The starting design was a nanobody (VHH) set against a largely helical face of a DUF86 domain-containing protein from Betaproteobacteria. All structures and outcomes described here were computed, and none was measured in the laboratory.

Target sequence: MITAAMLGSIEEAGAAVLTLTEGLEEGELLGSRLTRGEVTRQLGVLAAMLRDLPGSAAQAMPEIDWAGWRGMGIALRNEGPARDEALWFGVRSLVPATLSWLRVYRQSQPELFRFAA

Starting design: EVQLLESGGGEVQPGGSLRLSCAASGFTFSKTFMSWYRQAPGKQREWVSVIFGSGDAWYAESVKGRFTISRDNAKNTLYLQMSSLRAEDTAVYYCAKFSDRSSDYKMYWGQGTLVTVKP

Here is the predicted structure of the unmutated complex.
């Protein structure tokens, strides 16, 4: 039950990032203080939610870049080129890949996504 | 058209080393995040490493300290230097990139190269 709700929230937050950044080039993302700020916030929320998943859920989903999400949390702490690269990586690779794998797992391991009665 | 071709796989003893290559074409390689994944027989595919355009890299905990991802932007080639190999590293290794088009959310994969660590 708790895992299913957390995965749903992760999917919603991931979709919000993709909607916010749809069609943006790297310079457009990094040059917009408001967009960059909101993407940073959403990636931080995602990193925290993924970190808080039970270890059994993480072990069941090895295609997800768990180390990448931990690295994202570290990279977001301070302004600078490393953070800017992490933001772009998040938008173009880490988030869409994570959502794609969750879609696969929803079909292959539906018990992770079910509420207990 | 995106093309990714892995090579360098083979059989190796435990503790040994191999270097994998991925020849890339059809996109701006130097500005693209490039990744390695692997799939052991009967198991789900797992992420191994990513390299940024800057050359910075992140690694799965299971390979950190033993594997080094690198790139040669002049040759459009991604590398994975593997050392201290273990039986659990036996897998088909794939290089991958995510689509440049945000709306299709597609991973592009190579055909894979097999690494076998013999007992």
């Amino acid at each position: 039950m708790i895992t299913a709700a957390m995965l749903g929230s992760i999917e919603e937050a991931g979709a919000a990032v993709l909607t916010l950044t749809e069609g943006l080039e790297e310079g457009e993302l990094l040059g917009s203080r408001l967009t960059r700020g909101e993407v940073t916030r959403q990636l931080g929320v995602l990193a925290a939610m993924l970190r808080d998943l039970p270890g059994s859920a993480a072990q069941a989903m090895p295609e997800i870049d768990w180390a990448g999400w931990r690295g994202m949390g570290i990279a977001l702490r301070n302004e600078g080129p490393a953070r800017d690269e992490a933001l772009w990586f998040g938008v173009r690779s880490l988030v869409p890949a994570t959502l794609s794998w969750l879609r696969v797992y929803r079909q292959s391991q539906p018990e992770l996504f079910r509420f207990a009665a | 058209e995106v093309q990714l071709l892995e090579s360098g796989g083979g059989e190796v003893q435990p503790g040994g080393s191999l270097r994998l290559s991925c020849a890339a074409s059809g996109f701006t390689f130097s500005k693209t995040f490039m990744s390695w994944y692997r799939q052991a027989p009967g198991k789900q595919r797992e992420w191994v490493s990513v390299i940024f355009g800057s050359g910075d890299a992140w690694y799965a905990e299971s390979v950190k300290g033993r594997f080094t991802i690198s790139r040669d932007n002049a040759k459009n080639t991604l590398y994975l230097q593997m050392s201290s190999l273990r039986a659990e590293d036996t897998a088909v290794y794939y290089c991958a990139k995510f689509s440049d088009r945000s709306s299709d959310y597609k991973m592009y994969w190579g055909q894979g190269t097999l690494v076998t660590v013999k007992p």

Residues are numbered sequentially along each chain, not by an antibody scheme. The binder's Phe33 in CDR1 and Val50, Phe52 and Trp58 in CDR2 gathered around target Phe89. CDR3 made hydrogen bonds to target Gly23, Arg92 and Ser100 and lay against target Pro96. The framework took part too, with binder residues 44 to 47 running alongside target Pro62, Glu63 and Asp65. This design was the first template, meaning the best design so far, on which each variant was built and against which it was judged.

The first design combined p.Phe98Ile and p.Ser102Arg in CDR3. Phe98 had rested on target Pro96 and Ala97, and Ser102 had hydrogen-bonded to the backbone of target Gly23. Predicted binding came out about level with the template, which was kept. Ile98 held the same partners and added target Ser93, while Arg102 bonded to the backbone of target Thr21 and lay against target Arg92. Binder Ser54 lost a backbone hydrogen bond to target Glu85, so gains and losses may have cancelled.

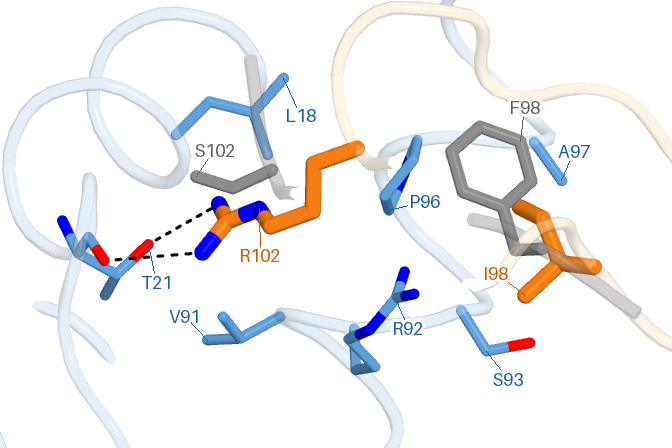
Substitutions p.Phe98Ile and p.Ser102Arg near target Thr21, Arg92 and Pro96, with old side chains gray, new ones orange and target residues blue. Each close-up shows one of several predicted models, with close polar atoms joined by dashes; a bond that most other predictions lack is treated as absent in the text.

Next came p.Phe52Tyr and p.Gly53Ser in CDR2, where Phe52 had contacted target Glu85 and Phe89 and Gly53 had only grazed Glu85. With both made, binding was expected to be poorer. No reliable pose emerged, leaving it unclear whether either added hydroxyl was responsible.

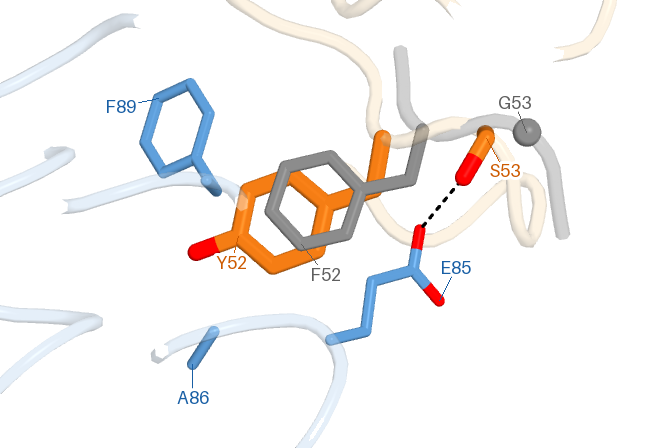
Substitutions p.Phe52Tyr and p.Gly53Ser beside target Glu85, Ala86 and Phe89.

The substitution p.Val50Phe enlarged a CDR2 side chain that touched target Phe89. With it in place, the binder was predicted to underperform the template. The variant could not be placed with confidence, perhaps because the aromatic cluster left little room for another ring.

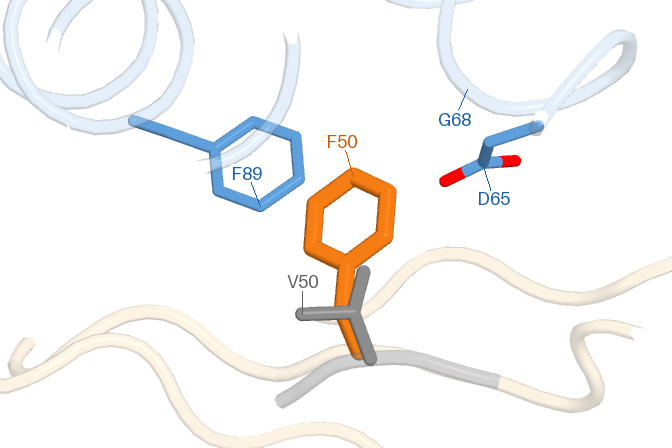
Substitution p.Val50Phe with target Asp65, Gly68 and Phe89.

Another design paired p.Gly53Lys with p.Tyr105Pro. Gly53 had scarcely reached target Glu85, whereas Tyr105 in CDR3 had lain on target Leu18 and Pro96 and made a backbone hydrogen bond to target Ser100. The modelled grip tightened greatly, and this design became the template. Lys53 formed a salt bridge with target Glu26 and a backbone hydrogen bond to Glu85, while Pro105 had no lasting contact.

The pose also shifted. Binder Phe33 reached target Arg92, binder Gln44 moved from target Pro62 to Trp101, and binder Trp47 traded its hydrogen bond to target Asp65 for contact with Phe89. A positive charge plausibly suited this acidic patch, and proline may have reshaped CDR3, but neither substitution was tried alone.

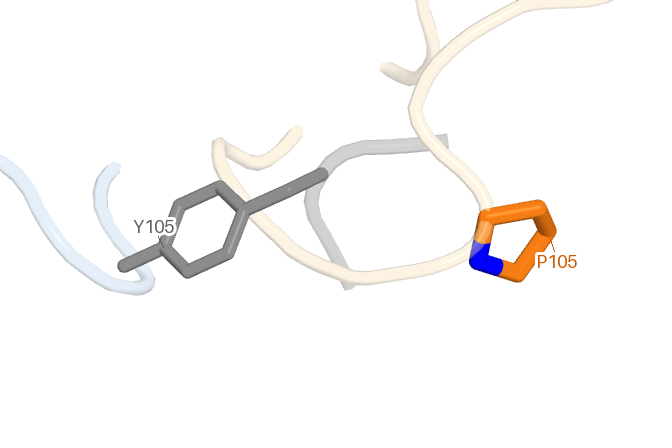
Substitution p.Tyr105Pro, with the old binder laid onto the new pose and no target residue near enough to draw.

On this template, p.Arg101Trp replaced a CDR3 arginine that formed salt bridges with target Glu25 and Glu28, lay along Leu24 and Glu25, and hydrogen-bonded to target Gly23 and Arg92. The computed result was a large loss of binding, with no dependable pose. Tryptophan offers a broad surface but no charge, so it probably could not satisfy the two glutamates.

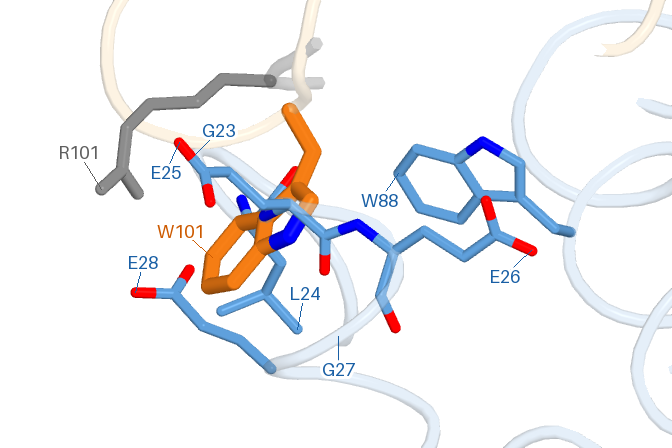
Substitution p.Arg101Trp laid onto the template's pose, near target Leu24, Glu25 and Glu28.

The following design joined p.Phe98Trp to p.Arg101Tyr. Phe98 now sat against target Arg92 and Ser93, and Arg101 held the acidic patch around target Glu25. Binding was predicted to be far poorer, and no convincing complex formed. Loss of the arginine's charge could have been enough, so the effect of the larger ring at position 98 remained unknown.

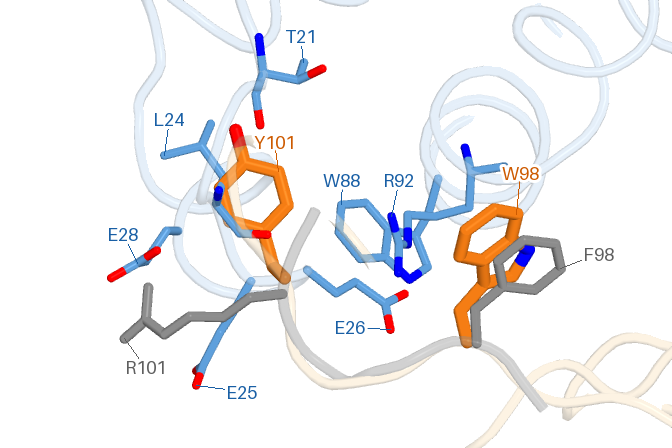
Substitutions p.Phe98Trp and p.Arg101Tyr laid onto the template's pose, with target Glu25, Glu28, Trp88 and Arg92.

With p.Arg101Ser, the partner of target Glu25 and Glu28 became small and polar. The modelled binder fell far short of the template and had no trustworthy pose. Since a small replacement fared as badly as the aromatic ones, the likelier cause was the missing charge and reach of arginine, more than crowding.

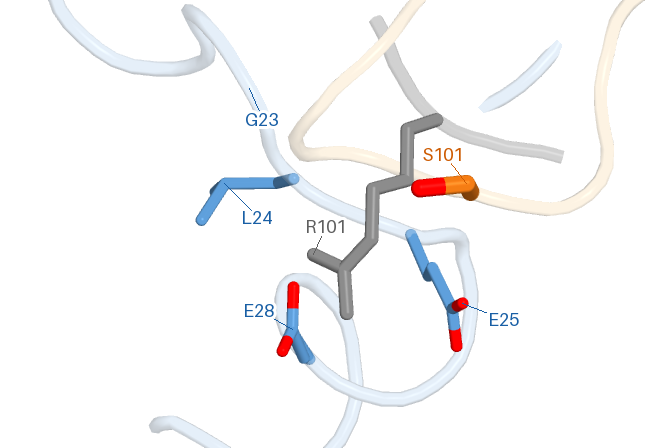
Substitution p.Arg101Ser laid onto the template's pose, beside target Gly23, Leu24, Glu25 and Glu28.

Two prolines entered CDR3 through p.Ser99Pro and p.Ser102Pro. Ser99 had hydrogen-bonded to target Arg92, while Ser102 had touched that arginine and paired backbone to backbone with target Leu24. The predicted grip loosened. Pro99 turned to target Ser93, Pro96 and Ala97, Pro102 kept only the Arg92 contact, and the pose shifted, returning binder Gln44 to target Pro62. Proline lacks both a hydroxyl and a backbone NH, which may explain the lost bonds, though the two effects could not be separated.

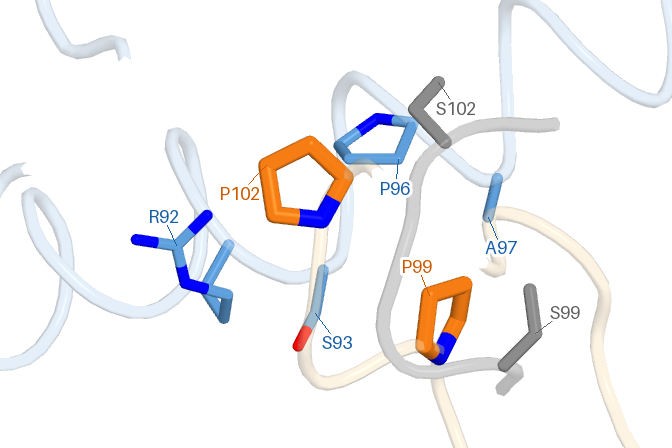
Substitutions p.Ser99Pro and p.Ser102Pro near target Arg92, Ser93, Pro96 and Ala97, with the old binder laid onto the new pose.

The next pair was p.Phe33Thr and p.Ser102Thr. Phe33 had nestled against target Trp88, Phe89 and Arg92, and Ser102 had linked target Leu24 and Arg92. Computed binding dropped steeply relative to the template, and the binder found no reliable position. Threonine was probably too small to replace the ring, although branching at position 102 may also have contributed.

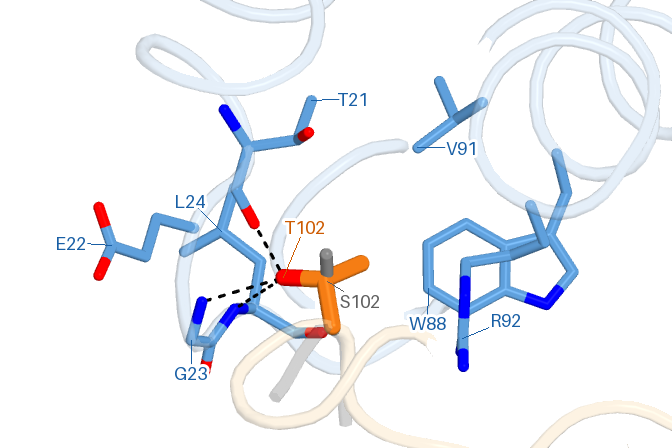
Substitution p.Ser102Thr among target Thr21, Gly23, Leu24 and Arg92.

In CDR2, p.Ser54Tyr changed a serine that hydrogen-bonded to target Glu85 through both backbone and side chain. Weaker binding was expected with this change. Tyr54 lay against target Pro81 instead, and binder Phe33 and Ser102 both lost their packing with target Arg92. The new contact apparently did not repay the short, well-aimed hydrogen bonds, even though binder Asp56 no longer sat near the like charge of Glu85.

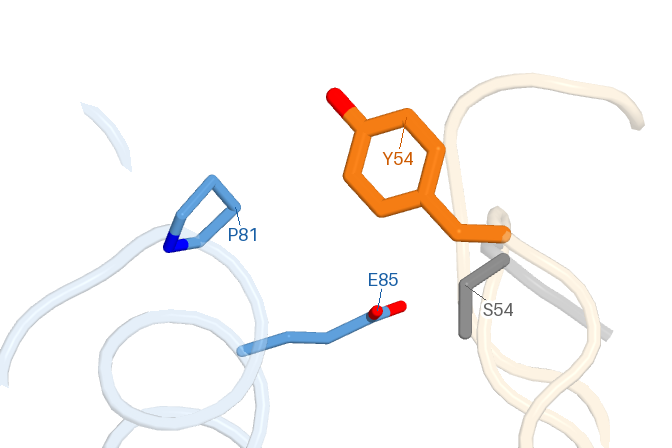
Substitution p.Ser54Tyr with target Pro81 and Glu85.

The substitution p.Trp58Thr altered a CDR2 residue spread across target Gly68, Gly71, Met72, Ala86 and Phe89. This binder was predicted to trail the template by a wide margin, and its pose was uncertain. Glycines in a helix leave a shallow surface that suits a flat ring, and threonine probably could not cover it.

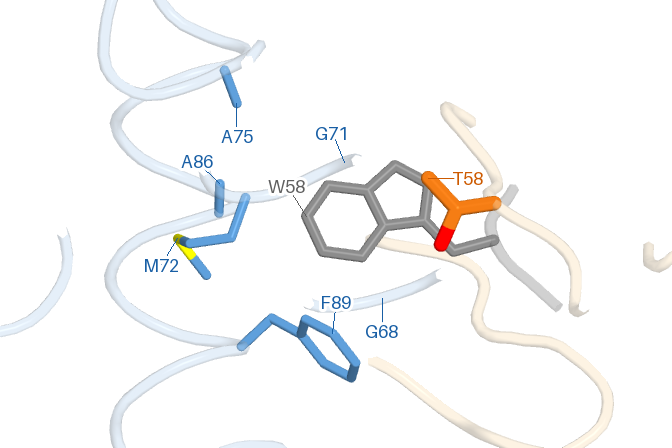
Substitution p.Trp58Thr facing target Gly68, Gly71, Met72 and Phe89.

With p.Phe98Asp, an acid replaced the ring that rested on target Arg92 and Ser93. The computed grip slackened sharply, and no credible pose remained. A nearby arginine did not guarantee a useful salt bridge, and the cost of stripping water from a carboxylate may have outweighed any attraction.

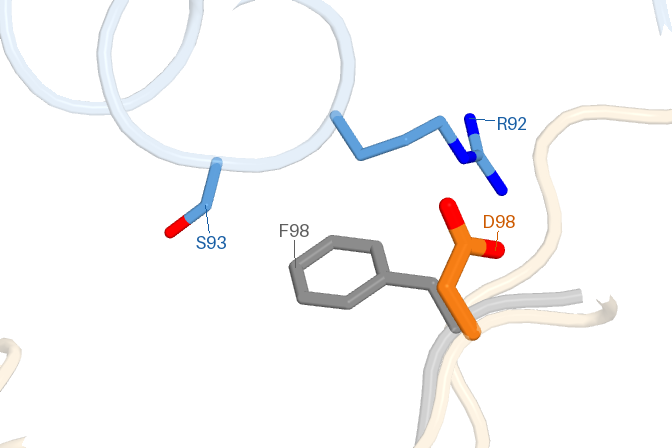
Substitution p.Phe98Asp laid onto the template's pose, next to target Arg92 and Ser93.

One position along, p.Ser99Arg replaced the serine whose backbone and hydroxyl both bonded to target Arg92. The prediction was a large loss of binding. Arg99 kept only the backbone bond, and binder Arg101 lost its salt bridge to target Glu28. A long cation beside the target's arginine may have been repelled and disturbed the loop.

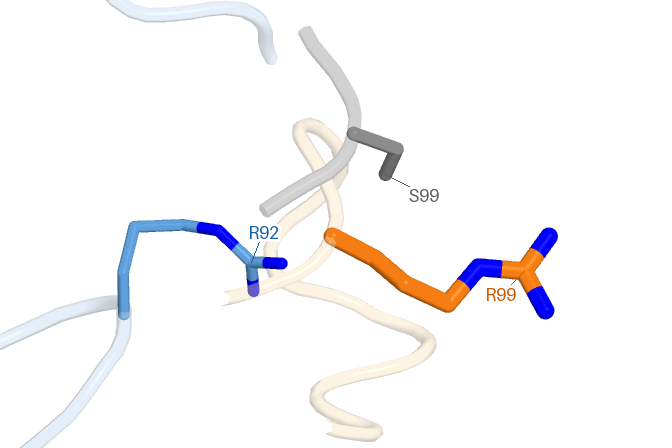
Substitution p.Ser99Arg beside target Arg92.

The substitution p.Ser102Gln lengthened the residue that touched target Arg92 and paired with the backbone of target Leu24. Modelled binding was poorer. Gln102 bonded to the backbone of target Gly23 instead, and the pose shifted, parting binder Phe33 from target Arg92 and binder Trp47 from target Phe89. This template's pose seemed to need a small residue here, although the starting design had tolerated arginine alongside p.Phe98Ile.

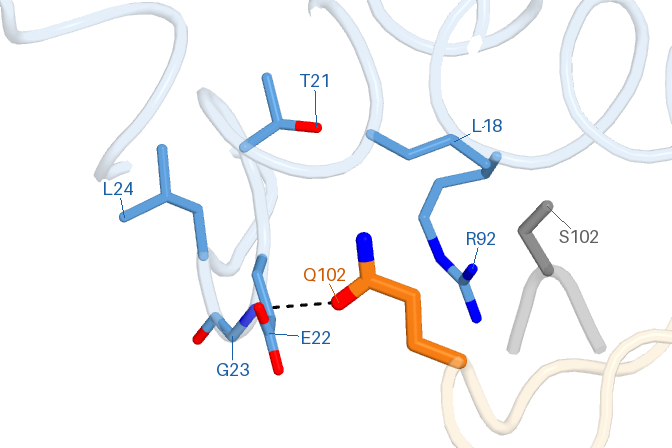
Substitution p.Ser102Gln near target Gly23, Leu24 and Arg92, with the old binder laid onto the new pose.

Then p.Phe98Pro exchanged the aromatic ring lying on target Arg92 and Ser93 for a small aliphatic one. The binder was predicted to outbind the template by far, and it became the new template. Pro98 touched only Arg92, so the contacts did not explain the gain. Proline may have held CDR3 in a shape suited to binding, without the charge that aspartate had brought.

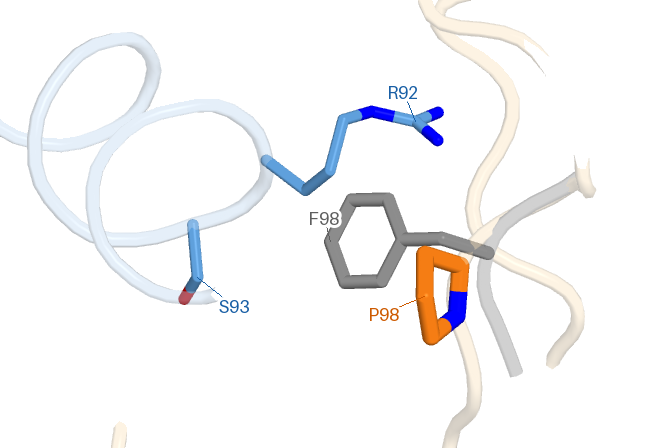
Substitution p.Phe98Pro with target Arg92 and Ser93.

A further design carried p.Trp58Phe and p.Ser99Gly. Trp58 had covered target Gly68, Gly71, Met72, Ala75, Ala86 and Phe89, and Ser99 had bonded to target Arg92. The modelled grip loosened greatly. Phe58 made no persistent contact, Gly99 kept only its backbone bond, and binder Ser54 let go of target Glu85 as binder Lys53 moved against it. The smaller ring probably could not span the patch, but the missing hydroxyl and glycine's flexibility may have shared the blame.

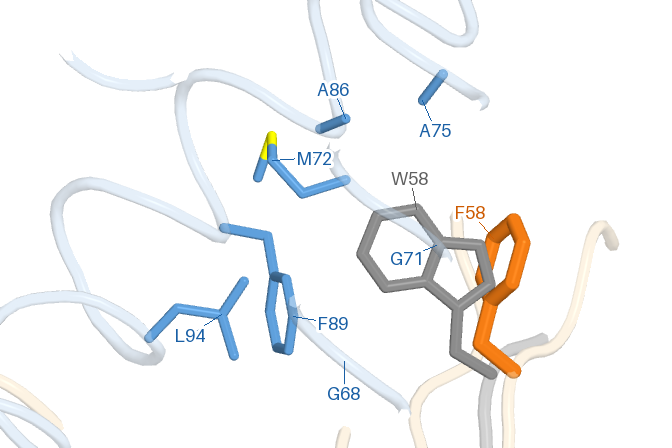
Substitution p.Trp58Phe facing target Gly68, Gly71, Met72, Ala75 and Phe89.

The substitutions p.Phe52Val and p.Asp104Gln were made together. Phe52 had rested on target Glu85 and Phe89, and Asp104 in CDR3 had made a backbone hydrogen bond to target Arg92. Predicted binding fell far below that of the template, with no reliable pose. Valine may have left a gap in the aromatic cluster, and removing an acid near Arg92 may also have mattered.

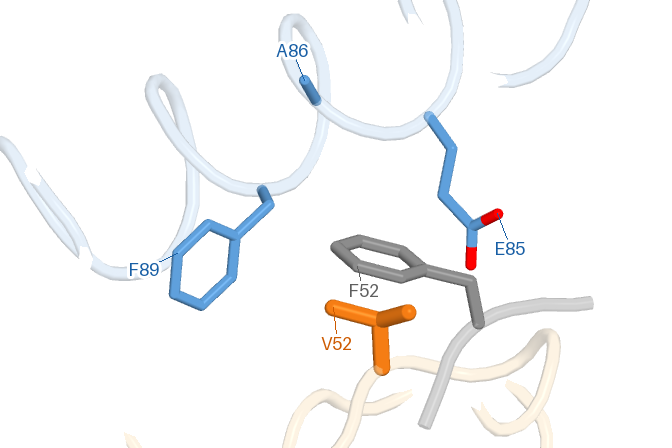
Substitution p.Phe52Val beside target Glu85, Ala86 and Phe89.

The best design overall carried p.Gly53Lys, p.Phe98Pro and p.Tyr105Pro. It had a confidently modelled interface and was predicted to bind far better than the start.

Final design: EVQLLESGGGEVQPGGSLRLSCAASGFTFSKTFMSWYRQAPGKQREWVSVIFKSGDAWYAESVKGRFTISRDNAKNTLYLQMSSLRAEDTAVYYCAKPSDRSSDPKMYWGQGTLVTVKP

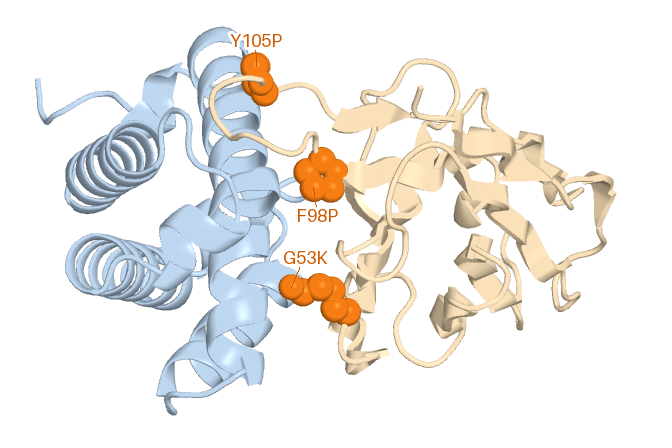
The whole final complex, with the target pale blue, the binder pale orange and the side chains that differ from the start as orange spheres.

Taken together, the predictions favored a binder that surrounded target Phe89 with large rings at positions 33, 52 and 58 and a compact valine at 50. The evidence among the rings was clearest for Trp58, since the other two were changed only in pairs of substitutions. The predictions also favored long, positive side chains facing the target's acidic stretch, with Arg101 meeting target Glu25 and Glu28 and Lys53 meeting target Glu26. Small serines suited binder positions 54, 99 and 102, where they hydrogen-bonded to target Glu85, Arg92 and the backbone around Leu24, respectively.

Proline was favored at binder position 98 and, together with Lys53, at 105, but not as a pair at 99 and 102. The changes to avoid were shrinking the aromatic cluster, crowding it at position 50, removing the charge at 101, placing an acid at 98, and putting bulky side chains where the serines fitted closely against the target.